An aspartate near the end of a helix marks this site on CutA, a bacterial divalent-cation tolerance protein. Beside it runs a loop carrying proline, tyrosine and glutamate, and beyond that lie the aromatic side chains of a strand.

Target sequence: MNDPLLVLTTYPDQEGAERLAAELVRARLAACVNVLPAVRSFYLWEGRENSGTEHQLFIKTRDALYPQVESAILDAHPYELPEIIATTISRGLPGYLNWIESSTS

Starting nanobody (VHH): EVQLVESGGGTVQPGGSLRLSCEVSGTDFSLYIMGWDRQAPGKQRELVATIGKLGTAIYADSVKGRFAISRDKDKNTVYLEMNNLKPEDTAVYYCDVYGIRGPGLDPIRSWGQGTQVTVSS

Co-folded model of the target and the binder:
């Protein structure tokens, strides 16, 4: 059984975030993608303080699919350096974890 | 500053083929989504094809199966192979680039001066 994985990324606009979410599910690269209400991001870039509004995605998938998930996000992402990070889902309701597996096979 | 130079246009008969090239300078174009638009006289500029950073191509319905977009990272060049050309493909073709440097920063959007494609019957 492949470990369930939560991939985090952000997107500049709601419509684009929803298109990415739908594509990941259609391609069976994710079982489910949440697109959250807008967040404010604060960061330094080229030595200057910046902030902006973006949309957070939570992508539920399997560890073995991470390279394909990363590629799908990167390919269509408008940012020069998109946030694409992941953490393992160490515990969950067994039926839900099984569903992640069956939805991404 | 990003510069885009299109070439490869010309006049062809219906059913003919052309290959357009777009040389990109002033940036690492692999960081951006690339595309081709076209504009016929008296018409609105329309999207022809886009190509993602890793090569996934998306086409307008009117050119699917006839046109192929590609990119060559080593040459900083984007191509549009146009086959089975029709009179309605007559237009000035523009290469464009799109990207965002980060959240809250202005987008980068540029295009070249265009190259003329004429399909005469």
């Amino acid at each position: 059984m492949n470990d369930p994985l939560l991939v985090l990324t952000t997107y500049p606009d709601q419509e684009g975030a929803e298109r990415l979410a739908a594509e990941l599910v259609r391609a069976r690269l994710a079982a489910c993608v949440n697109v959250l209400p807008a967040v404010r991001s604060f960061y330094l870039w080229e030595g200057r303080e910046n902030s902006g509004t973006e949309h957070q995605l939570f992508i539920k998938t399997r560890d073995a699919l991470y390279p394909q998930v990363e590629s799908a996000i990167l390919d269509a992402h408008p940012y020069e350096l998109p946030e694409i990070i992941a953490t393992t889902i160490s515990r969950g309701l067994p039926g839900y974890l099984n569903w992640i597996e069956s939805s991404t096979s | 500053e990003v510069q885009l130079v299109e070439s490869g246009g010309g006049t062809v008969q219906p059913g003919g083929s052309l290959r357009l090239s777009c040389e990109v300078s002033g940036t690492d174009f692999s960081l951006y989504i690339m595309g081709w638009d076209r504009q016929a006289p008296g018409k609105q500029r329309e999207l022809v094809a886009t190509i993602g950073k890793l090569g996934t191509a998306i086409y307008a319905d009117s050119v699917k199966g006839r046109f192929a977009i590609s990119r060559d990272k080593d040459k900083n060049t984007v191509y549009l192979e146009m086959n089975n050309l029709k009179p309605e493909d007559t237009a000035v073709y523009y290469c464009d680039v799109y990207g965002i440097r980060g959240p809250g920063l202005d987008p980068i959007r540029s295009w070249g001066q265009g190259t003329q494609v004429t399909v005469s019957s």

All structures here are computed, and each binding change reflects a prediction for that variant's interface rather than a measurement. Numbering is sequential along each chain, not by an antibody scheme.

At the start, the binder's CDR2 gathers around that aspartate, target D75. CDR3 lies along target P78, Y79 and E80 and reaches across to Y43 and W45.

## Step 1: L31→I

Binder L31, in CDR1, only grazes target Y79 and E80. Quick pass on L31→I: it seems binding-neutral in the prediction, so the starting design stays. The isoleucine rests against target E80, but this peripheral contact apparently adds little.

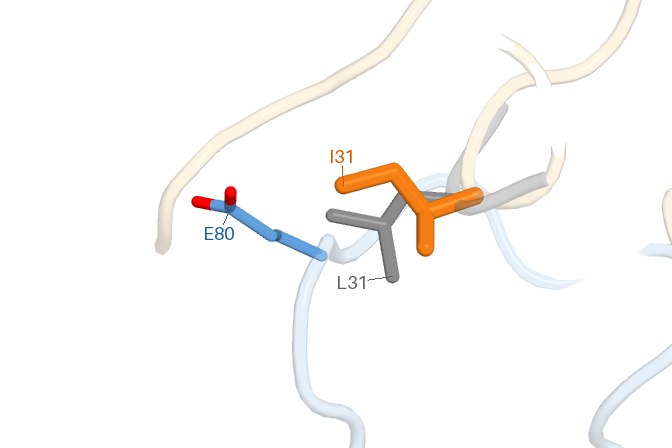
L31→I beside target E80, with the old side chain gray, the new one orange and target residues blue. Only one of the repeated predictions is pictured each time, with dashes for its possible hydrogen bonds; the text counts only contacts that most of the models share.

## Step 2: K53→N

Binder K53, in CDR2, lies against target L74 and D75. Its backbone hydrogen-bonds to D75, and its side chain to the backbone of target H77 and Y79. Once K53→N is in the sequence, predicted affinity is far lower, and lysine stays. The variant cannot be placed reliably. Asparagine is probably too short to reach the backbone carbonyls that accept bonds from lysine's amine.

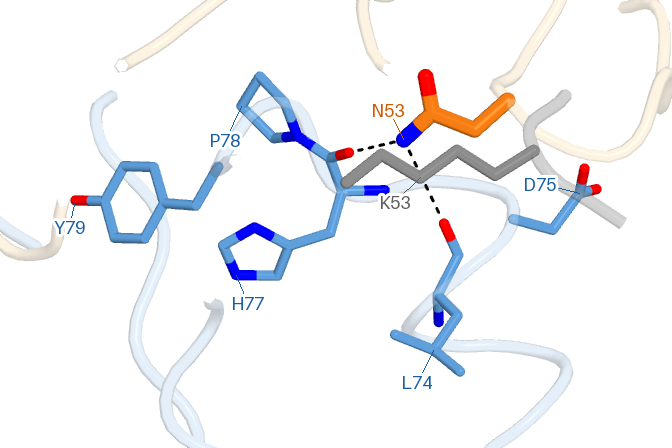
K53→N with target L74, D75, H77, P78 and Y79.

## Step 3: G52→D

The binder's G52, in CDR2, makes only faint contact with target D75. Outcome of G52→D: it strongly destabilizes the modelled complex and is dropped. No dependable binding geometry emerges. A likely cause is repulsion between the new carboxylate and target D75.

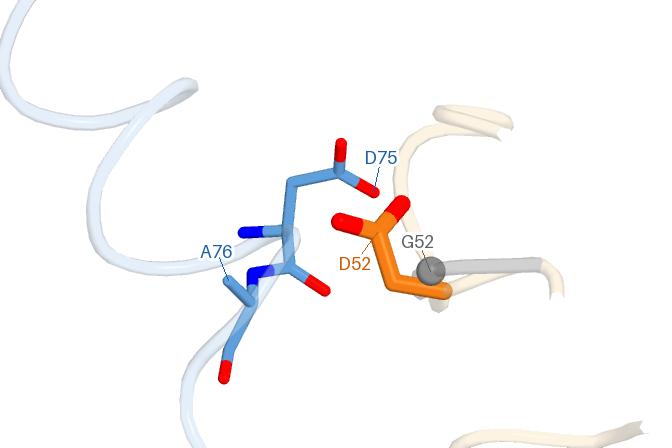
G52→D laid onto the earlier design's pose, with target D75 and A76.

## Step 4: I100→R

Binder I100, in CDR3, nestles against target P12, P78 and Y79 and forms backbone-to-backbone hydrogen bonds with P78 and E80. A quick pass on I100→R predicts about the same binding, so isoleucine remains.

Arginine keeps both bonds and the Y79 contact but loses the packing against P12 and P78, while binder R101 gains contact with target W45. The preserved backbone pairing may explain the tolerance, or the gain may offset the losses.

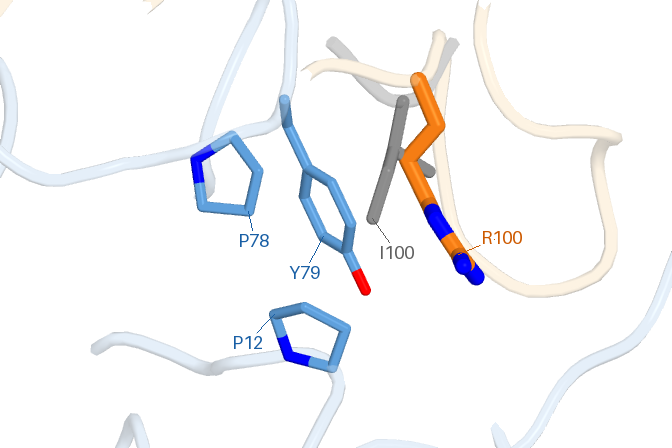
I100→R with target P12, P78 and Y79.

## Step 5: L54→A

Binder L54, in CDR2, covers S71, L74 and D75 on the target helix, and its backbone hydrogen-bonds to D75. With L54→A in place, affinity is expected to be much lower, and the edit is set aside. The binder's position becomes uncertain. Alanine's methyl group presumably cannot replace the nonpolar surface that leucine buries against the helix.

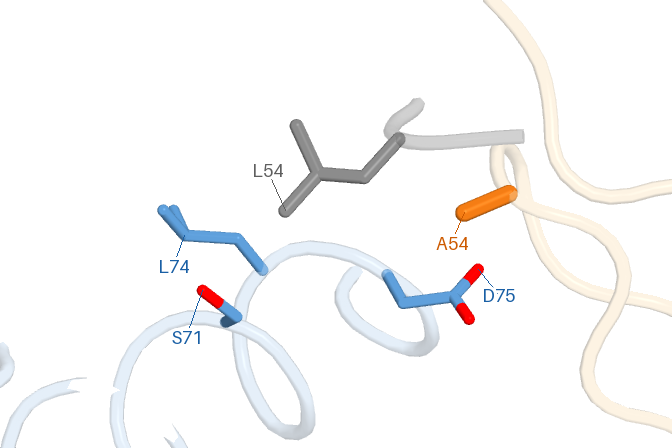
L54→A with target S71, L74 and D75.

## Step 6: L105→D

Binder L105, in CDR3, leans on target W45. Outcome of L105→D: it stabilizes the predicted complex, and this becomes the best design so far.

The aspartate gives up W45 and merely brushes target Y43, while binder P103 loses its packing against target G52. These contacts do not explain the gain. Possibly the position is exposed enough that a well-solvated side chain suits it better than leucine.

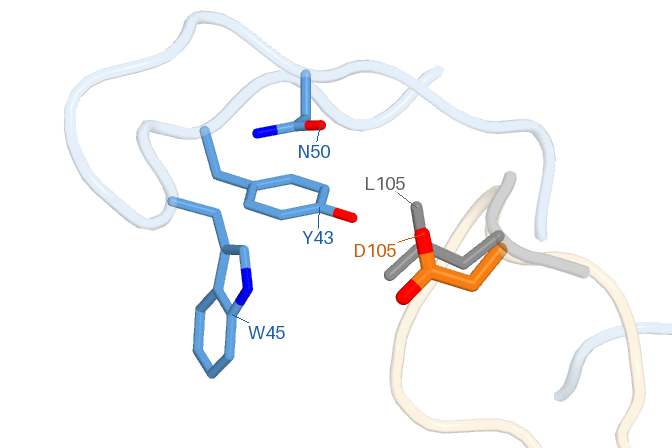
L105→D with target Y43, W45 and N50.

## Step 7: G104→V

Binder G104, in CDR3, skims target S51 and G52. Quick pass on G104→V: it seems to hurt predicted binding badly, so glycine stays.

Valine sits against target Y43 and E54 and takes over the backbone hydrogen bond to Y43 from binder P103. That proline leaves target E54 and Y79 for W45, and the backbone of binder G102 bonds to target E80. The branched side chain appears to force a less favorable arrangement of the loop, despite the new contacts.

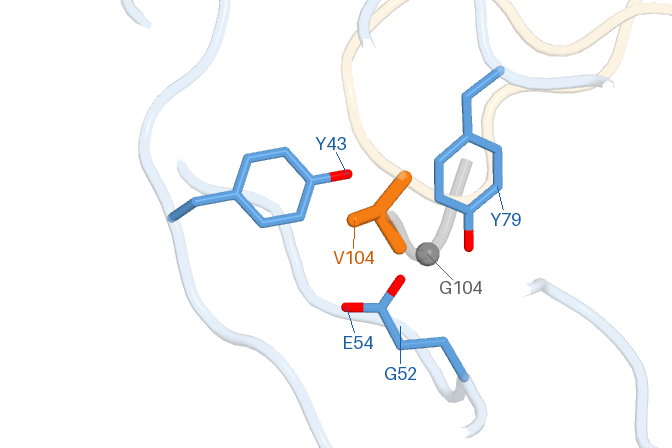
G104→V with the old binder laid onto the new pose, beside target Y43, G52, E54 and Y79.

## Step 8: D106→E

Binder D106, in CDR3, has no lasting contact with the target. Once D106→E is in the sequence, computed affinity is essentially unchanged, and the edit is not kept. Glutamate finds no partner either, which is probably why its extra length makes little difference.

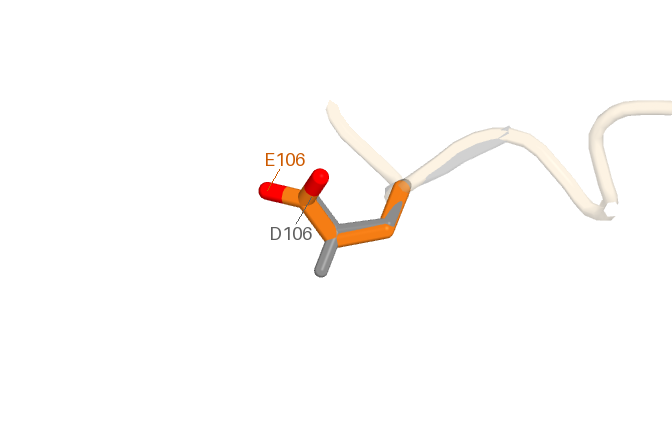
D106→E, with no target residue close enough to be drawn.

## Step 9: G104→S

Binder G104 lightly touches target S51 and G52 in the best design so far. Outcome of G104→S: it destabilizes the modelled complex and is discarded.

The serine hydroxyl hydrogen-bonds to target Y43 and N50. The backbone bond to Y43 again passes from binder P103 to position 104, and P103 regains contact with target G52. Both serine and valine disturb the proline, suggesting that this turn depends on glycine's small size or backbone freedom.

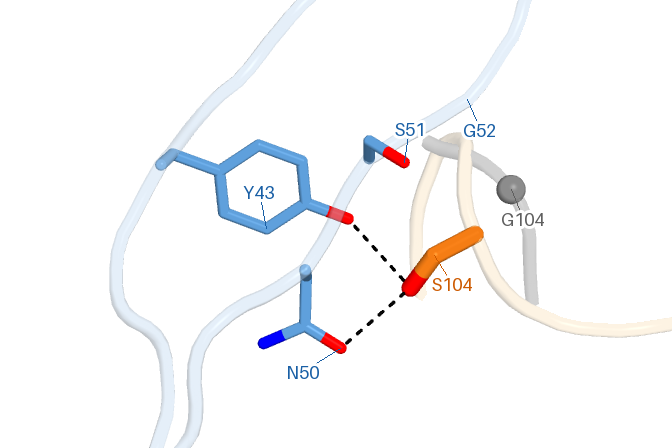
G104→S with target Y43, N50, S51 and G52.

## Step 10: I100→Y

Binder I100 contacts target P12, P78 and Y79 while pairing its backbone with P78 and E80. On a quick pass, I100→Y seems to hurt modelled binding, and isoleucine is retained.

Tyrosine preserves all those interactions, and binder Y32 regains the packing and hydrogen bond with target E80 that it has in the starting design. The contacts leave the loss unexplained, though a rigid ring may fit less comfortably than isoleucine or a flexible arginine.

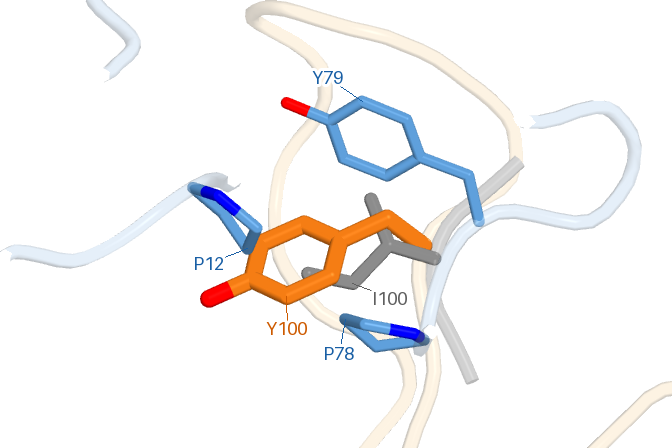
I100→Y with target P12, P78 and Y79.

## Step 11: D105→E

Binder D105, carried forward from step 6, just reaches target Y43. With D105→E in the sequence, predicted affinity is about the same, so aspartate stays. Glutamate makes only glancing contact with target Y43 and N50. This fits a position where acidic or polar character matters more than length.

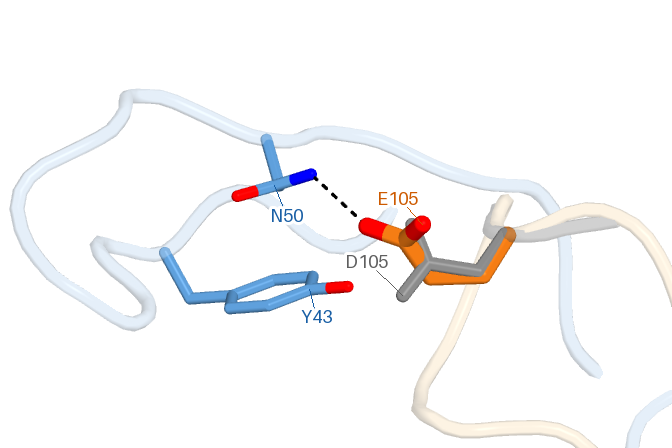
D105→E with target Y43 and N50.

## Step 12: R101→P

Binder R101, in CDR3, forms salt bridges with target E46 and E80 at the start, but in the best design so far it only hovers near W45, E46, E80 and L81. Outcome of R101→P: the computed complex is less stable, and arginine remains.

Proline keeps faint contact with target W45 and E80. The loss may come from removing a positive charge near two glutamates, or from stiffening the loop's backbone.

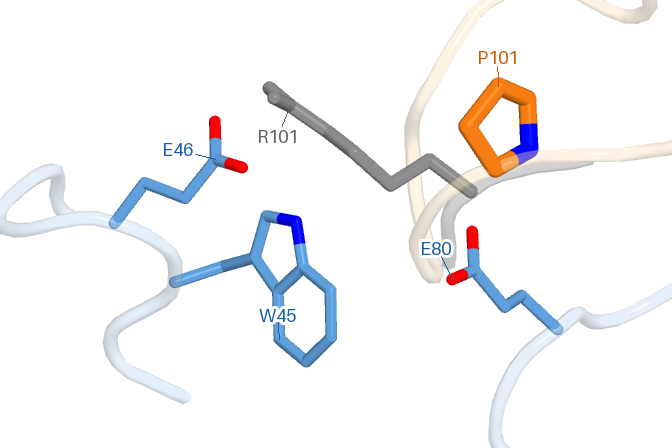
R101→P with target W45, E46 and E80.

## Step 13: R101→Y

The same binder arginine sits loosely among target W45, E46, E80 and L81. Quick pass on R101→Y: predicted binding suffers severely, and the edit is dropped. There is no trustworthy pose to read contacts from. Like proline, tyrosine lacks the charge that likely suits this acidic patch, and its ring may also be hard to accommodate.

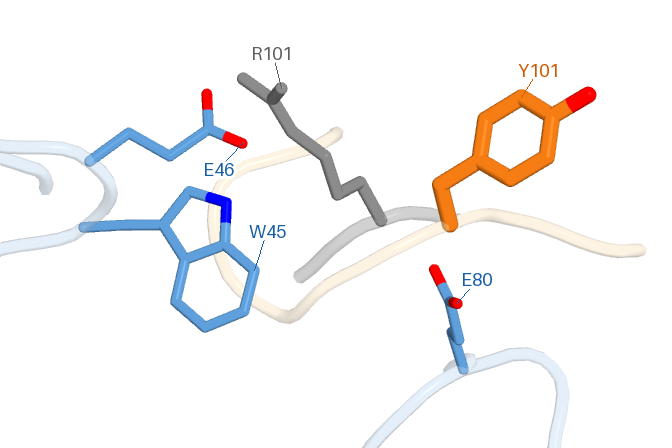
R101→Y with target W45, E46 and E80.

## Step 14: T56→L

Binder T56, in CDR2, hydrogen-bonds to target D75 through both backbone and side chain in the best design so far. Once T56→L is in the sequence, expected affinity is lower, so threonine stays. Leucine keeps only the backbone bond. The missing hydroxyl is the probable cause, since a hydrocarbon side chain cannot donate a hydrogen bond to the carboxylate.

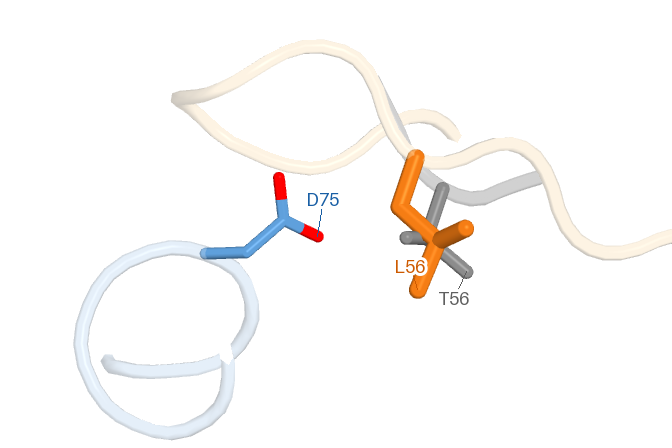
T56→L with target D75.

## Step 15: G99→D

Binder G99, in CDR3, is in slight contact with target P78. Outcome of G99→D: it greatly destabilizes the predicted complex and is not kept. The variant settles into no reliable orientation. A charged side chain here may crowd P78 or upset the backbone pairing of the neighboring binder I100.

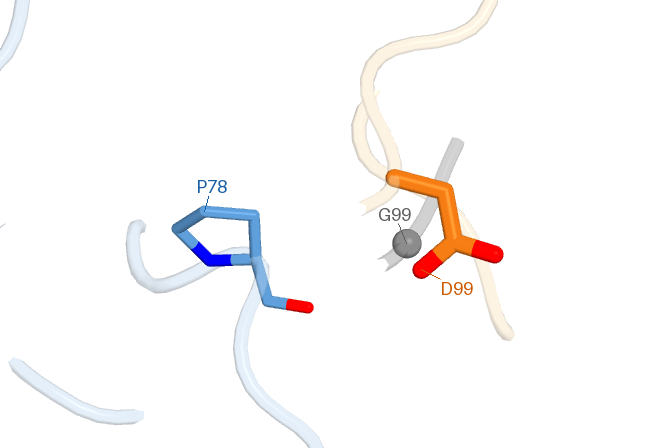
G99→D with target P78.

## Step 16: G52→R

The binder's G52 still scarcely meets target D75. Quick pass on G52→R: it seems to help predicted binding, and the variant becomes the best design so far.

Arginine lies across target D75 and A76 and forms a salt bridge with E23. Binder K53 picks up packing against D75, though it and T56 each lose a backbone hydrogen bond to that residue, and binder I33 loses contact with A76. Set beside the aspartate of step 3, this suggests that there is room for a side chain and that positive charge and reach suit the acidic surroundings.

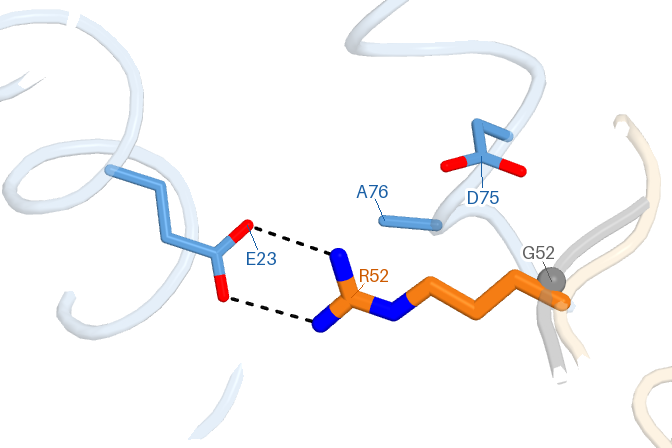
G52→R with target E23, D75 and A76.

## The resulting design

The best design overall carries L105→D and G52→R. Its predicted binding is far better than that of the start, with moderate confidence in the modelled interface.

Final sequence: EVQLVESGGGTVQPGGSLRLSCEVSGTDFSLYIMGWDRQAPGKQRELVATIRKLGTAIYADSVKGRFAISRDKDKNTVYLEMNNLKPEDTAVYYCDVYGIRGPGDDPIRSWGQGTQVTVSS

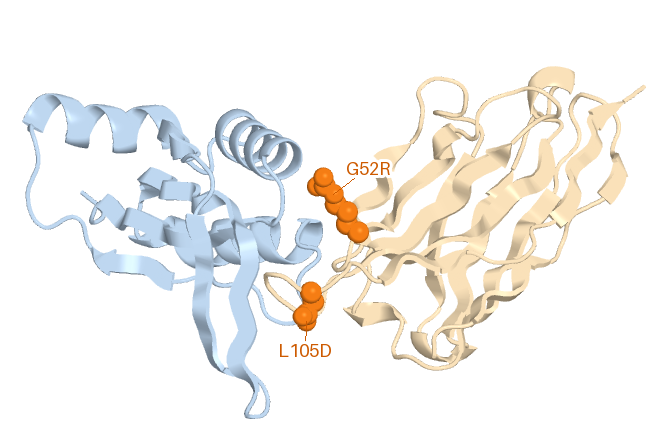
The whole final complex, with the target pale blue, the binder pale orange and the side chains changed by G52→R and L105→D as orange spheres.

Around target D75, the predictions favor a CDR2 with long, positive side chains at 52 and 53: arginine to reach target E23, and lysine to reach the backbone of H77 and Y79. They also favor a leucine-sized hydrophobe at 54 to cover the helix and a hydroxyl at 56 to bond with D75.

In CDR3, binder Y98 rests on target P78, position 100 pairs its backbone with target P78 and E80, and binder P103 meets target Y43, E54 and Y79. The predictions accept isoleucine or arginine at 100. They prefer arginine at 101, which forms a salt bridge with target E46 in the final design, glycine at 99 and 104, and either acid over leucine at 105.

They argue against aspartate at 52 or 99, shorter side chains at 53 or 54, a hydrophobe at 56, tyrosine at 100 and loss of the arginine at 101. Side chains at 104 are also best avoided, even when they add contacts.